# Tuning a minibinder against a DUF4258 protein, one mutation at a time

The target, a DUF4258 domain-containing protein from Betaproteobacteria: MAQIPIPFQLSGPMALRLIREIAQDSSRVIVTTHARKRMRERRISLPQVLNCLVKGQIAEGPAQDVHGNWVCTLRWRDAGDFLRVAVALKHDVTTGHKVIVITVMYED

The starting design, an 87-residue helical minibinder: MPLSIDELFDLIDRAADNYPPSEREERLAFKILYLGQSDDPASRAKAREAEAELRRMGGPMYEFIRRLKREVEAERERRRREREAAQ

Folding the sequences together gives this model.
């Protein structure tokens, strides 16, 4: 009798709840080198990114990446424009869950 | 053995050195390269959708992506061989 593992399913609402919880502590939000570059180029500040993580809604995903992390995109209306933040939700055995900011952009 | 997020963007940035991608092209390129490697069929389907969209846009990033897919696979294979040799 074969036992097929049921993969952990991460719903959009659960992903959002976890991201919002993690983003309350900015030390658990890790910004990639690429994301920092885009933030400078597009004049997007870290507070704007954190607001999107805390107040935004799921626009894409979650989808599982090659490492088993959950990737999704949040969007949040920032002063008339939608800010999009792509993230990976990562579990670190030593330090707990982290949110990795993959990239940031304005919609349009 | 898989490439990290920063490693993938480094490849994308190098490939687009003379033709920086738009925000949309870059987002699509990342999906194609990163989600395309997933074991999850739904994630791979999202990568295929992203590739079709990039092709329809008609910019130079689509041709760069075809090359980058080969580079990513080659690097993953190199890393696999190194790991096996160290066992």
């Amino acid at each position: 009798m074969a036992q097929i593992p049921i993969p952990f399913q991460l719903s959009g609402p659960m992903a959002l709840r976890l991201i919002r919880e993690i983003a309350q502590d900015s030390s658990r939000v890790i910004v990639t080198t690429h994301a920092r570059k885009r933030m400078r180029e597009r004049r997007i500040s870290l507070p704007q990114v954190l607001n999107c993580l805390v107040k935004g809604q799921i626009a894409e995903g979650p989808a599982q990446d090659v490492h088993g992390n959950w990737v999704c995109t949040l969007r949040w209306r920032d002063a008339g424009d939608f800010l999009r933040v792509a993230v990976a939700l990562k579990h670190d055995v030593t330090t707990g869950h982290k949110v990795i900011v993959i990239t940031v952009m304005y919609e349009d | 053995m898989p490439l990290s997020i920063d490693e993938l963007f480094d490849l994308i940035d190098r490939a687009a050195d003379n033709y920086p991608p738009s925000e949309r092209e870059e987002r699509l390129a990342f999906k194609i390269l990163y989600l395309g490697q997933s074991d999850d069929p739904a994630s791979r389907a999202k990568a295929r959708e992203a590739e079709a969209e990039l092709r329809r846009m008609g910019g130079p990033m689509y041709e760069f992506i075809r090359r980058l897919k080969r580079e990513v696979e080659a690097e993953r294979e190199r890393r696999r061989r190194e790991r096996e040799a160290a066992q």

The site on the target combines a helical stretch carrying Thr33, His34, Arg38 and Arg42 with strands that supply Glu60, Ala63, Gln64, Asp65, Val71, Arg84, Ala86, Ile102, Thr103 and Met105. Loop residues such as Gly61 and His67 complete it.

Every structure and binding outcome here is a computer prediction, not a measurement. Each candidate makes one mutation in the binder and is compared with the working design, the best so far. At first that is the starting design, which the model cannot place on the target with confidence.

## Phe9Met

Is Phe9Met likely to reinforce the interaction with the target?

Prediction: No, it likely undermines it. A flexible side chain replaces an aromatic ring in the binder's first helix. Neither version has a reliable pose, so contacts cannot explain the drop. Phe9 stays.

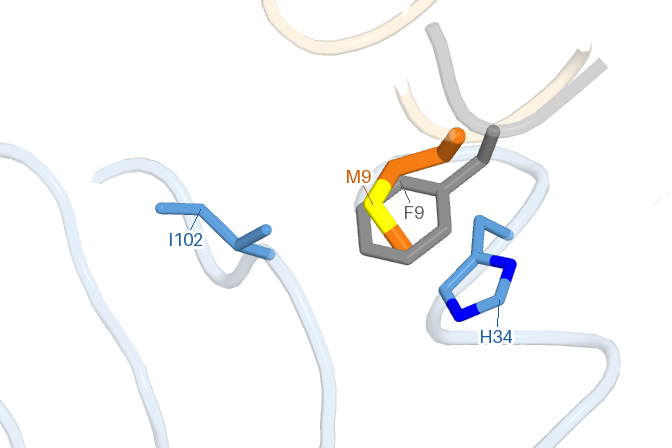
Phe9Met near target His34 and Ile102, with the old side chain gray, the new one orange and target residues blue. Each close-up shows one of several predicted models, with close polar atoms joined by dashes; some don't hold up in repeat predictions, and the text doesn't count them.

## Asp6Asn

Suppose Asp6Asn is introduced. What happens to binding?

Prediction: Probably little change at all. The mutation removes a negative charge from the first helix while preserving shape. Asn6 grazes target Thr32, Thr33 and His34, but there is no dependable earlier pose for comparison. The working design keeps Asp6.

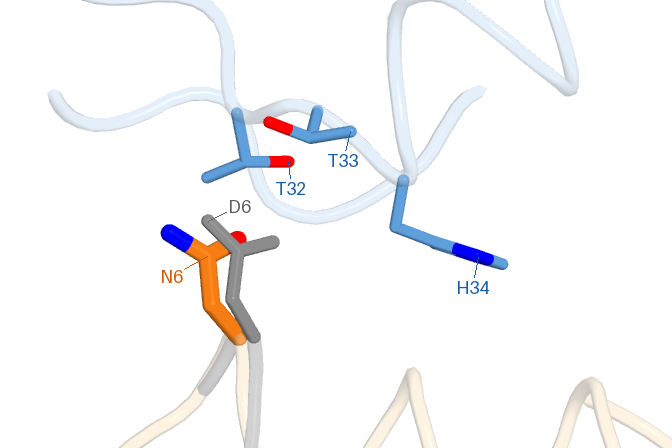
Asp6Asn beside target Thr32, Thr33 and His34.

## Lys46Met

Would Lys46Met count as an affinity-maturing change?

Prediction: Yes, modelled affinity improves. The binder now settles into a credible pose, with Met46 in its third helix lightly touching target Gly61 and Ala63. These small, nonpolar residues plausibly suit an uncharged neighbor better than a lysine. Met46 joins the working design.

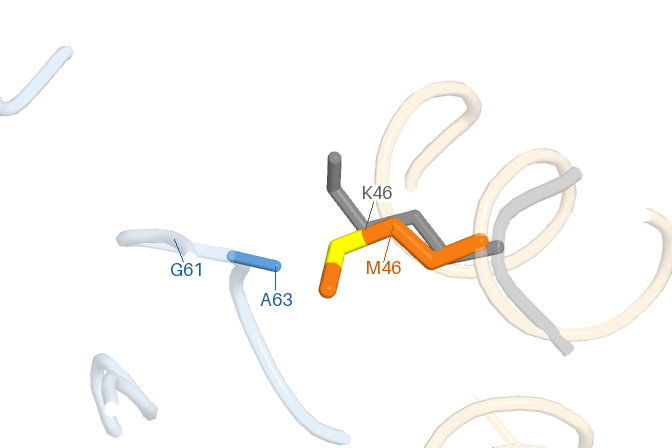
Lys46Met with target Gly61 and Ala63.

## Ser38Tyr

Where does Ser38Tyr belong: stronger binder, weaker binder or no change?

Prediction: A much weaker binder. Ser38, in a binder loop, hydrogen-bonds to the backbone of target Gln64 and rests against Asp65. With tyrosine, the pose becomes uncertain. A bulky ring probably cannot fit where serine approaches the backbone so closely, and Ser38 stays.

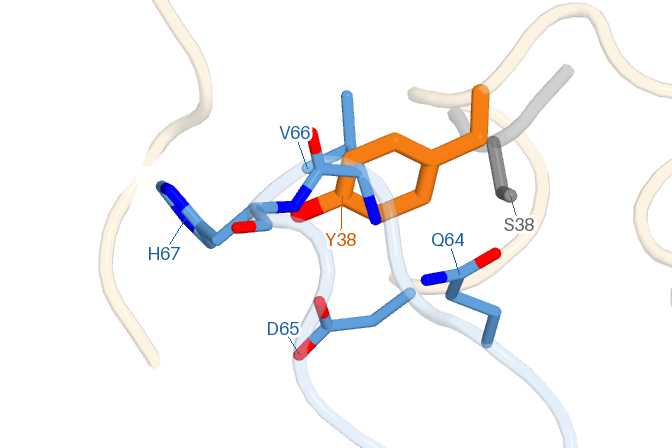
Ser38Tyr, laid onto the earlier design's pose, with target Gln64, Asp65, Val66 and His67.

## Phe9Arg

Is Phe9Arg likely to strengthen the interaction?

Prediction: No, it likely undermines it badly. In the working design, Phe9 lies against target His34 and Ile102, while the arginine version has no trustworthy placement. Giving up ring packing and putting a charge by a hydrophobic side chain may both hurt. The mutation is dropped.

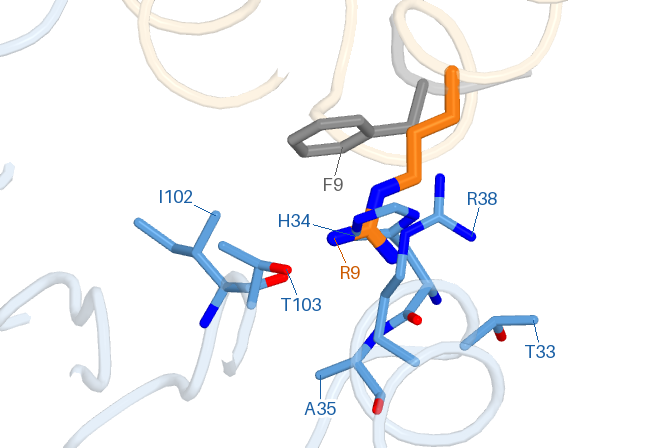
Phe9Arg, laid onto the earlier design's pose, near target His34, Arg38 and Ile102.

## Glu23Pro

What happens to binding if Glu23Pro goes in?

Prediction: It likely improves. Glu23, in the second helix, contacts target Met105 and forms a salt bridge with Arg42, but also sits near the like-charged Asp108. Proline keeps the Met105 contact and loses both the bridge and the repulsion. Binder Glu26 also gains hydrogen bonds to target His34 and Thr103.

Charge relief, a stiffer backbone and these new bonds could each contribute. Pro23 is carried forward.

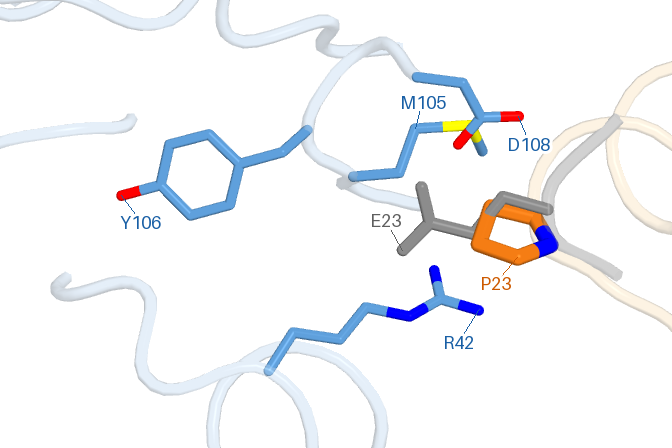
Glu23Pro with target Arg42, Met105 and Asp108.

## Glu26Tyr

Does Glu26Tyr mature affinity?

Prediction: No, expected affinity erodes sharply. Besides those hydrogen bonds, Glu26 in the second helix forms salt bridges with target Arg38 and Arg42. Tyrosine offers the arginines no negative charge, which may be why the model can no longer settle on a pose. Glu26 stays.

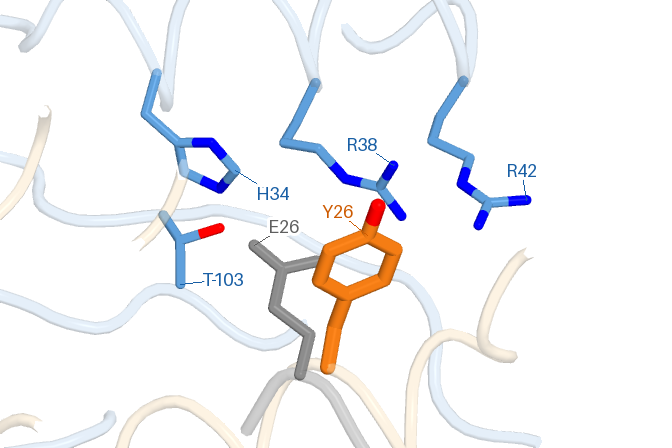
Glu26Tyr among target His34, Arg38, Arg42 and Thr103.

## Asp40Tyr

Stronger, weaker or unchanged: which describes Asp40Tyr?

Prediction: A weaker binder. Asp40, in a loop, leans on target Gln64. Tyrosine keeps that contact and reaches Gly68, while binder Met46 packs more closely against target Ala63.

Elsewhere, binder Glu26 loses its packing with target Arg38 and its hydrogen bond to Thr103, and binder Phe30 leaves target Val71. The larger ring seems to shift the binder at a net cost, so Asp40 remains.

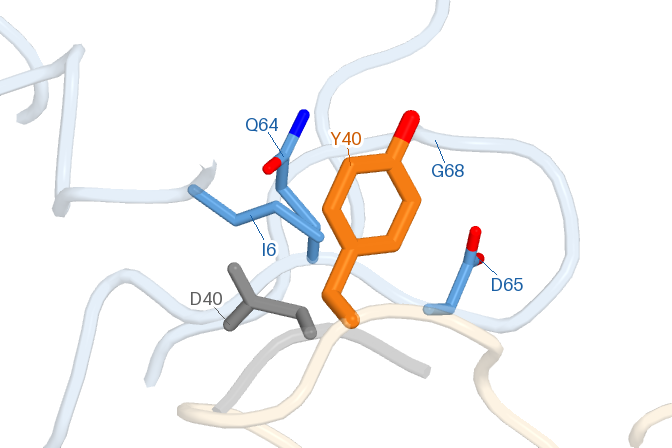
Asp40Tyr near target Gln64, Asp65 and Gly68.

## Met46Gln

Is the interaction likely to be reinforced by Met46Gln?

Prediction: No, it is likely much weakened. Met46 only brushes target Glu60, Gly61 and Ala63, yet similarly sized glutamine leaves the binder without a reliable pose. Since lysine also fares worse than methionine, the position appears to favor a nonpolar side chain, although such light contacts hardly explain the size of the effect. Met46 stays.

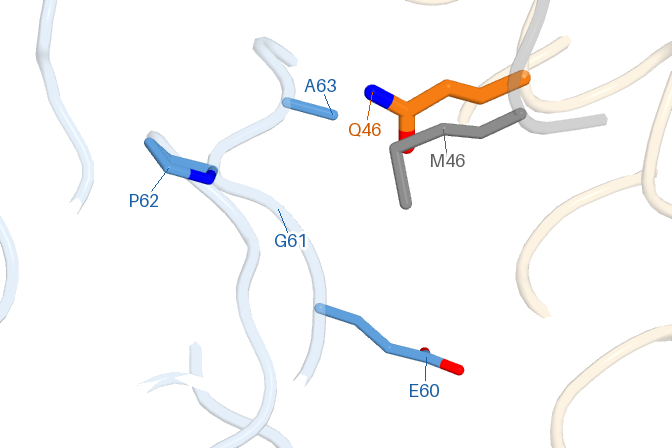
Met46Gln beside target Glu60, Gly61, Pro62 and Ala63.

## Lys31His

Suppose the binder carries Lys31His. How does binding respond?

Prediction: It probably weakens. Lys31 reaches from the second helix to form a salt bridge with target Glu60. Histidine, shorter and mostly neutral, makes only glancing contact there. The lost charge pair is the likely cause, and Lys31 is kept.

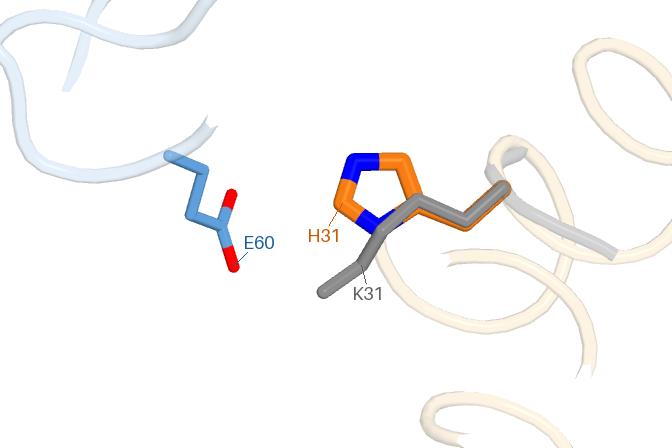
Lys31His with target Glu60.

## Glu26Lys

Would Glu26Lys be an affinity-maturing change?

Prediction: No, computed affinity falls steeply. A positive charge replaces the glutamate that pairs with target Arg38 and Arg42 and hydrogen-bonds to His34 and Thr103. No convincing pose remains. Together with the tyrosine result, this suggests that the arginines need an acidic partner, so Glu26 stays.

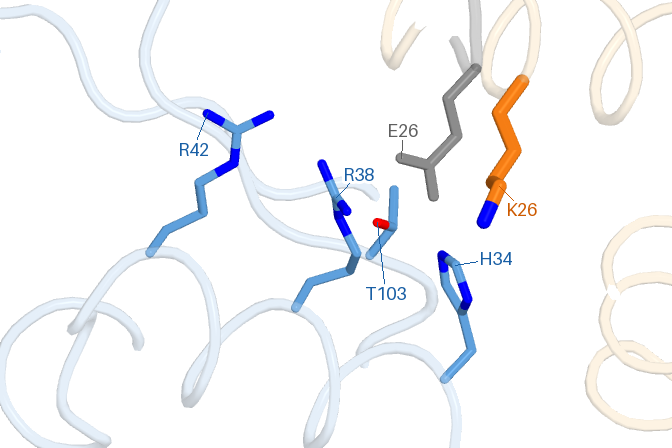
Glu26Lys among target His34, Arg38, Arg42 and Thr103.

## Phe9Gly

Does Phe9Gly give a stronger binder, a weaker one or no change?

Prediction: A weaker binder. Without the ring, position 9 loses target Ile102 and only skims His34. The first helix finds other contacts: binder Ile5 with target Ile100, Asp6 with target Thr32, and Asp13 with target His34.

These apparently fail to compensate. Binder Asp6 also loses its hydrogen bond to the target His34 backbone, Asp13 its salt bridge to target Lys37, and Phe30 its contact with target Val71. Phe9 is retained.

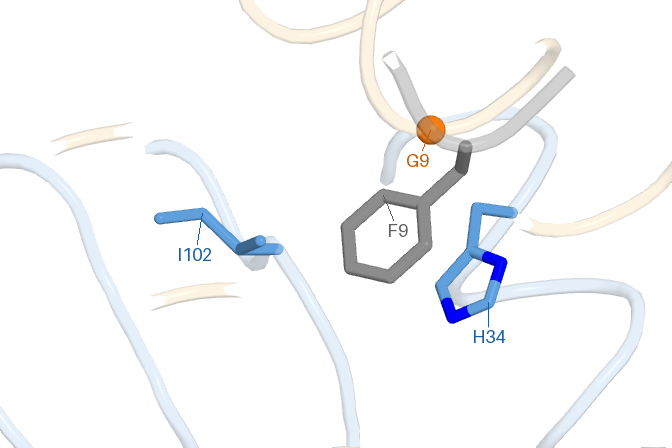
Phe9Gly with target His34 and Ile102.

## Arg27Phe

Is Arg27Phe likely to reinforce the interaction?

Prediction: Yes, it likely reinforces it greatly. Arg27, in the second helix, lies against target Met105 and Arg84, placing two positive charges close together. Phenylalanine removes that repulsion and covers target Ala86, Thr103 and Met105, a largely nonpolar patch that plausibly suits a ring. Binder Met46 also gains packing with target Ala63.

The gain comes even though binder Asp13 loses its bridge to target Lys37, and Glu26 loses its hydrogen bond to target His34 and its packing with Arg38. Phe27 enters the working design.

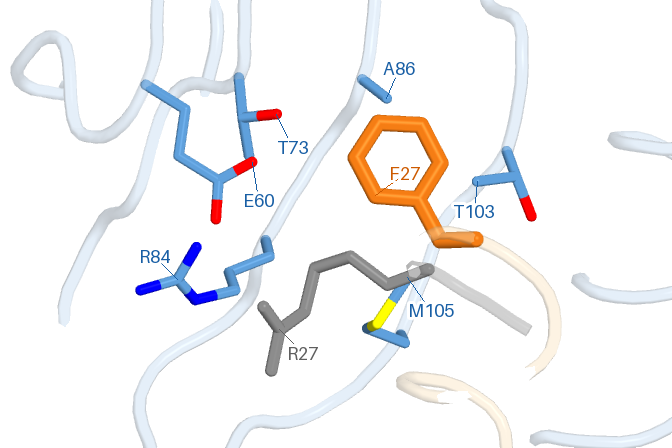
Arg27Phe with target Arg84, Ala86, Thr103 and Met105.

## Phe9Leu

What becomes of binding with Phe9Leu?

Prediction: It probably weakens a great deal. Leucine touches target His34 and Ile102 just as phenylalanine does, and binder Asp13 gains a hydrogen bond to that histidine. However, binder Asp6 loses its packing with target Thr33 and its hydrogen bonds to the backbone of Thr33 and His34.

The ring may hold the first helix in a position that hydrophobicity alone cannot secure. The contacts leave unclear why leucine costs more than glycine does in the earlier working design. Phe9 stays.

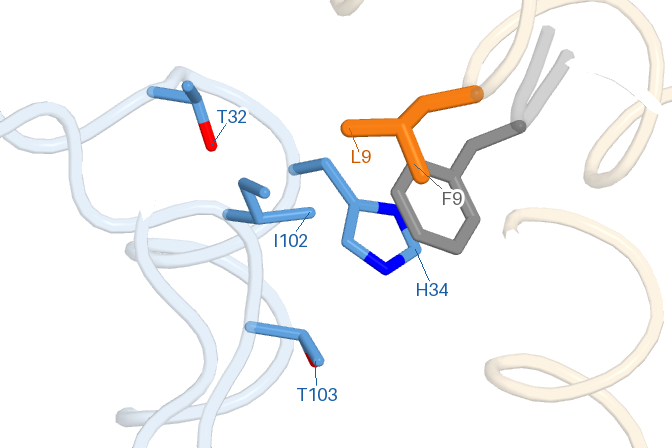
Phe9Leu near target Thr32, His34, Ile102 and Thr103.

## Phe27Gly

Does Phe27Gly count as affinity maturation?

Prediction: No, it erodes modelled affinity. Glycine gives up the contacts with target Ala86, Thr103 and Met105. Binder Asp6 also loses its hydrogen bond to the target Thr33 backbone, and Met46 its packing with target Ala63.

Glycine is uncharged too, so the ring seems to do more than relieve repulsion, though glycine may also loosen the helix. Phe27 remains.

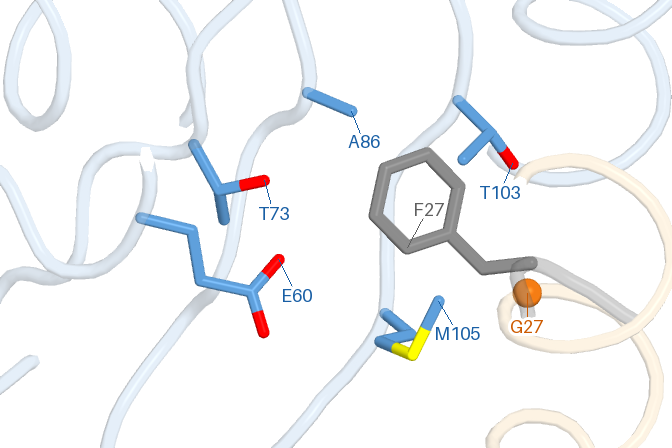
Phe27Gly with target Ala86, Thr103 and Met105.

## Asp39Glu

Which bin fits Asp39Glu: stronger binder, weaker binder or no change?

Prediction: Essentially no change. Neither residue at this loop position makes a lasting contact with the target. Lengthening the side chain while keeping its charge therefore seems to matter little, and the working design keeps Asp39.

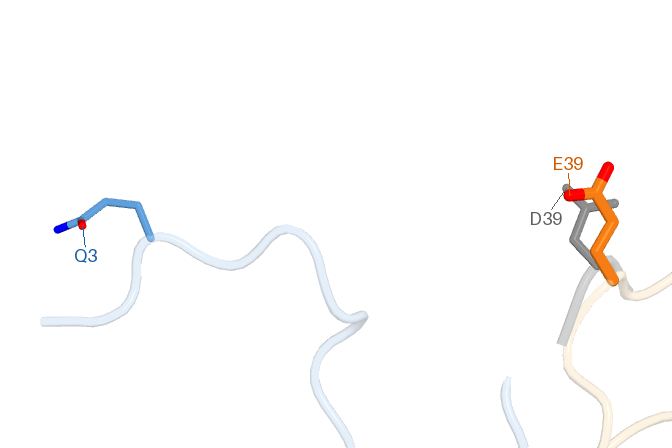
Asp39Glu with target Gln3.

## Leu35Ala

Is the interaction likely to gain from Leu35Ala?

Prediction: No, it likely suffers. Leu35 extends from the second helix to pack against target Asp65 and Val71. Alanine holds neither contact, presumably because its methyl group is too short to reach. Leu35 is kept.

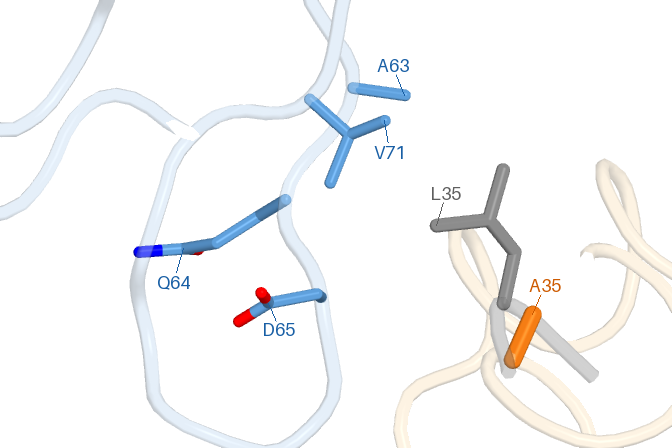
Leu35Ala near target Ala63, Gln64, Asp65 and Val71.

## Phe30Glu

Suppose Phe30Glu is introduced. What happens to binding?

Prediction: It probably weakens dramatically. Phe30, in the second helix, rests on target Ile102. Glutamate trades that for hydrogen bonds and packing with target His34 and Thr103, plus a salt bridge to Arg38. Binder Asp13 regains target Lys37, and Arg24 meets target Met105.

But binder Asp6 loses its hold on target Thr33 and His34, and Glu26 ends up near the like-charged target Glu41. The new polar contacts apparently cannot repay these changes and the lost hydrophobic packing. Phe30 stays.

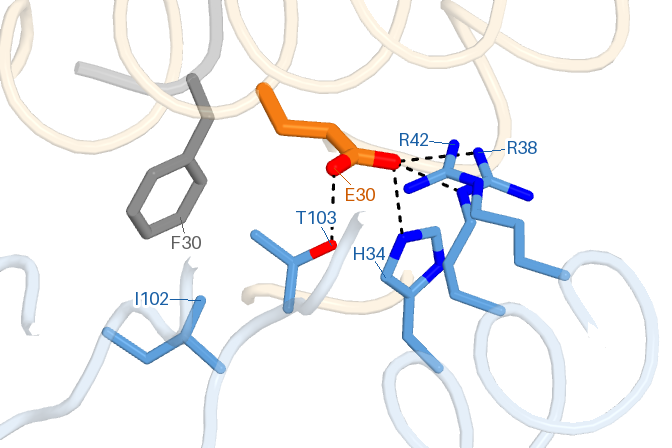
Phe30Glu among target His34, Arg38, Ile102 and Thr103.

## The final design

The best design carries Lys46Met, Glu23Pro and Arg27Phe. It has a confidently modelled interface and is predicted to bind far better than the starting design.

Its sequence: MPLSIDELFDLIDRAADNYPPSPREEFLAFKILYLGQSDDPASRAMAREAEAELRRMGGPMYEFIRRLKREVEAERERRRREREAAQ

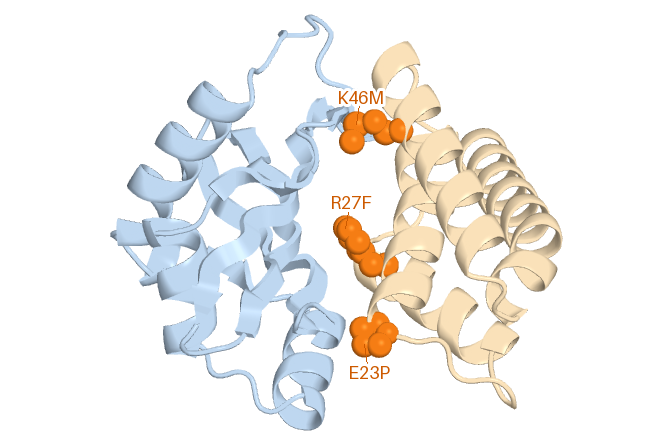
The final complex, with the target pale blue, the binder pale orange and side chains that differ from the start shown as orange spheres.

## What this target wants

The predictions favor a hydrophobic center built from binder phenylalanines: Phe9 against target His34 and Ile102, Phe30 on Ile102, and Phe27 over Ala86, Thr103 and Met105. Binder Leu35 adds a long nonpolar side chain at target Val71, Met46 another at target Gly61 and Ala63, and Pro23 a compact, uncharged contact with target Met105.

Around that center, they favor matched charges, with acidic binder Glu26 facing target Arg38 and Arg42, and basic Lys31 facing target Glu60. In the binder's loop, small Ser38 is preferred against the target Gln64 backbone. Binder Asp6 bonds to the backbone of target Thr33 and His34 in the final model, and several weaker candidates lose one or both bonds, though its charge is tested only before the pose settles.

The predictions argue against bulky rings at binder positions 38 and 40, polar residues at 46, a positive charge at 27, and removing the acid at 26. They also discourage trading the central rings for other side chains, even ones that keep the same neighbors or add hydrogen bonds.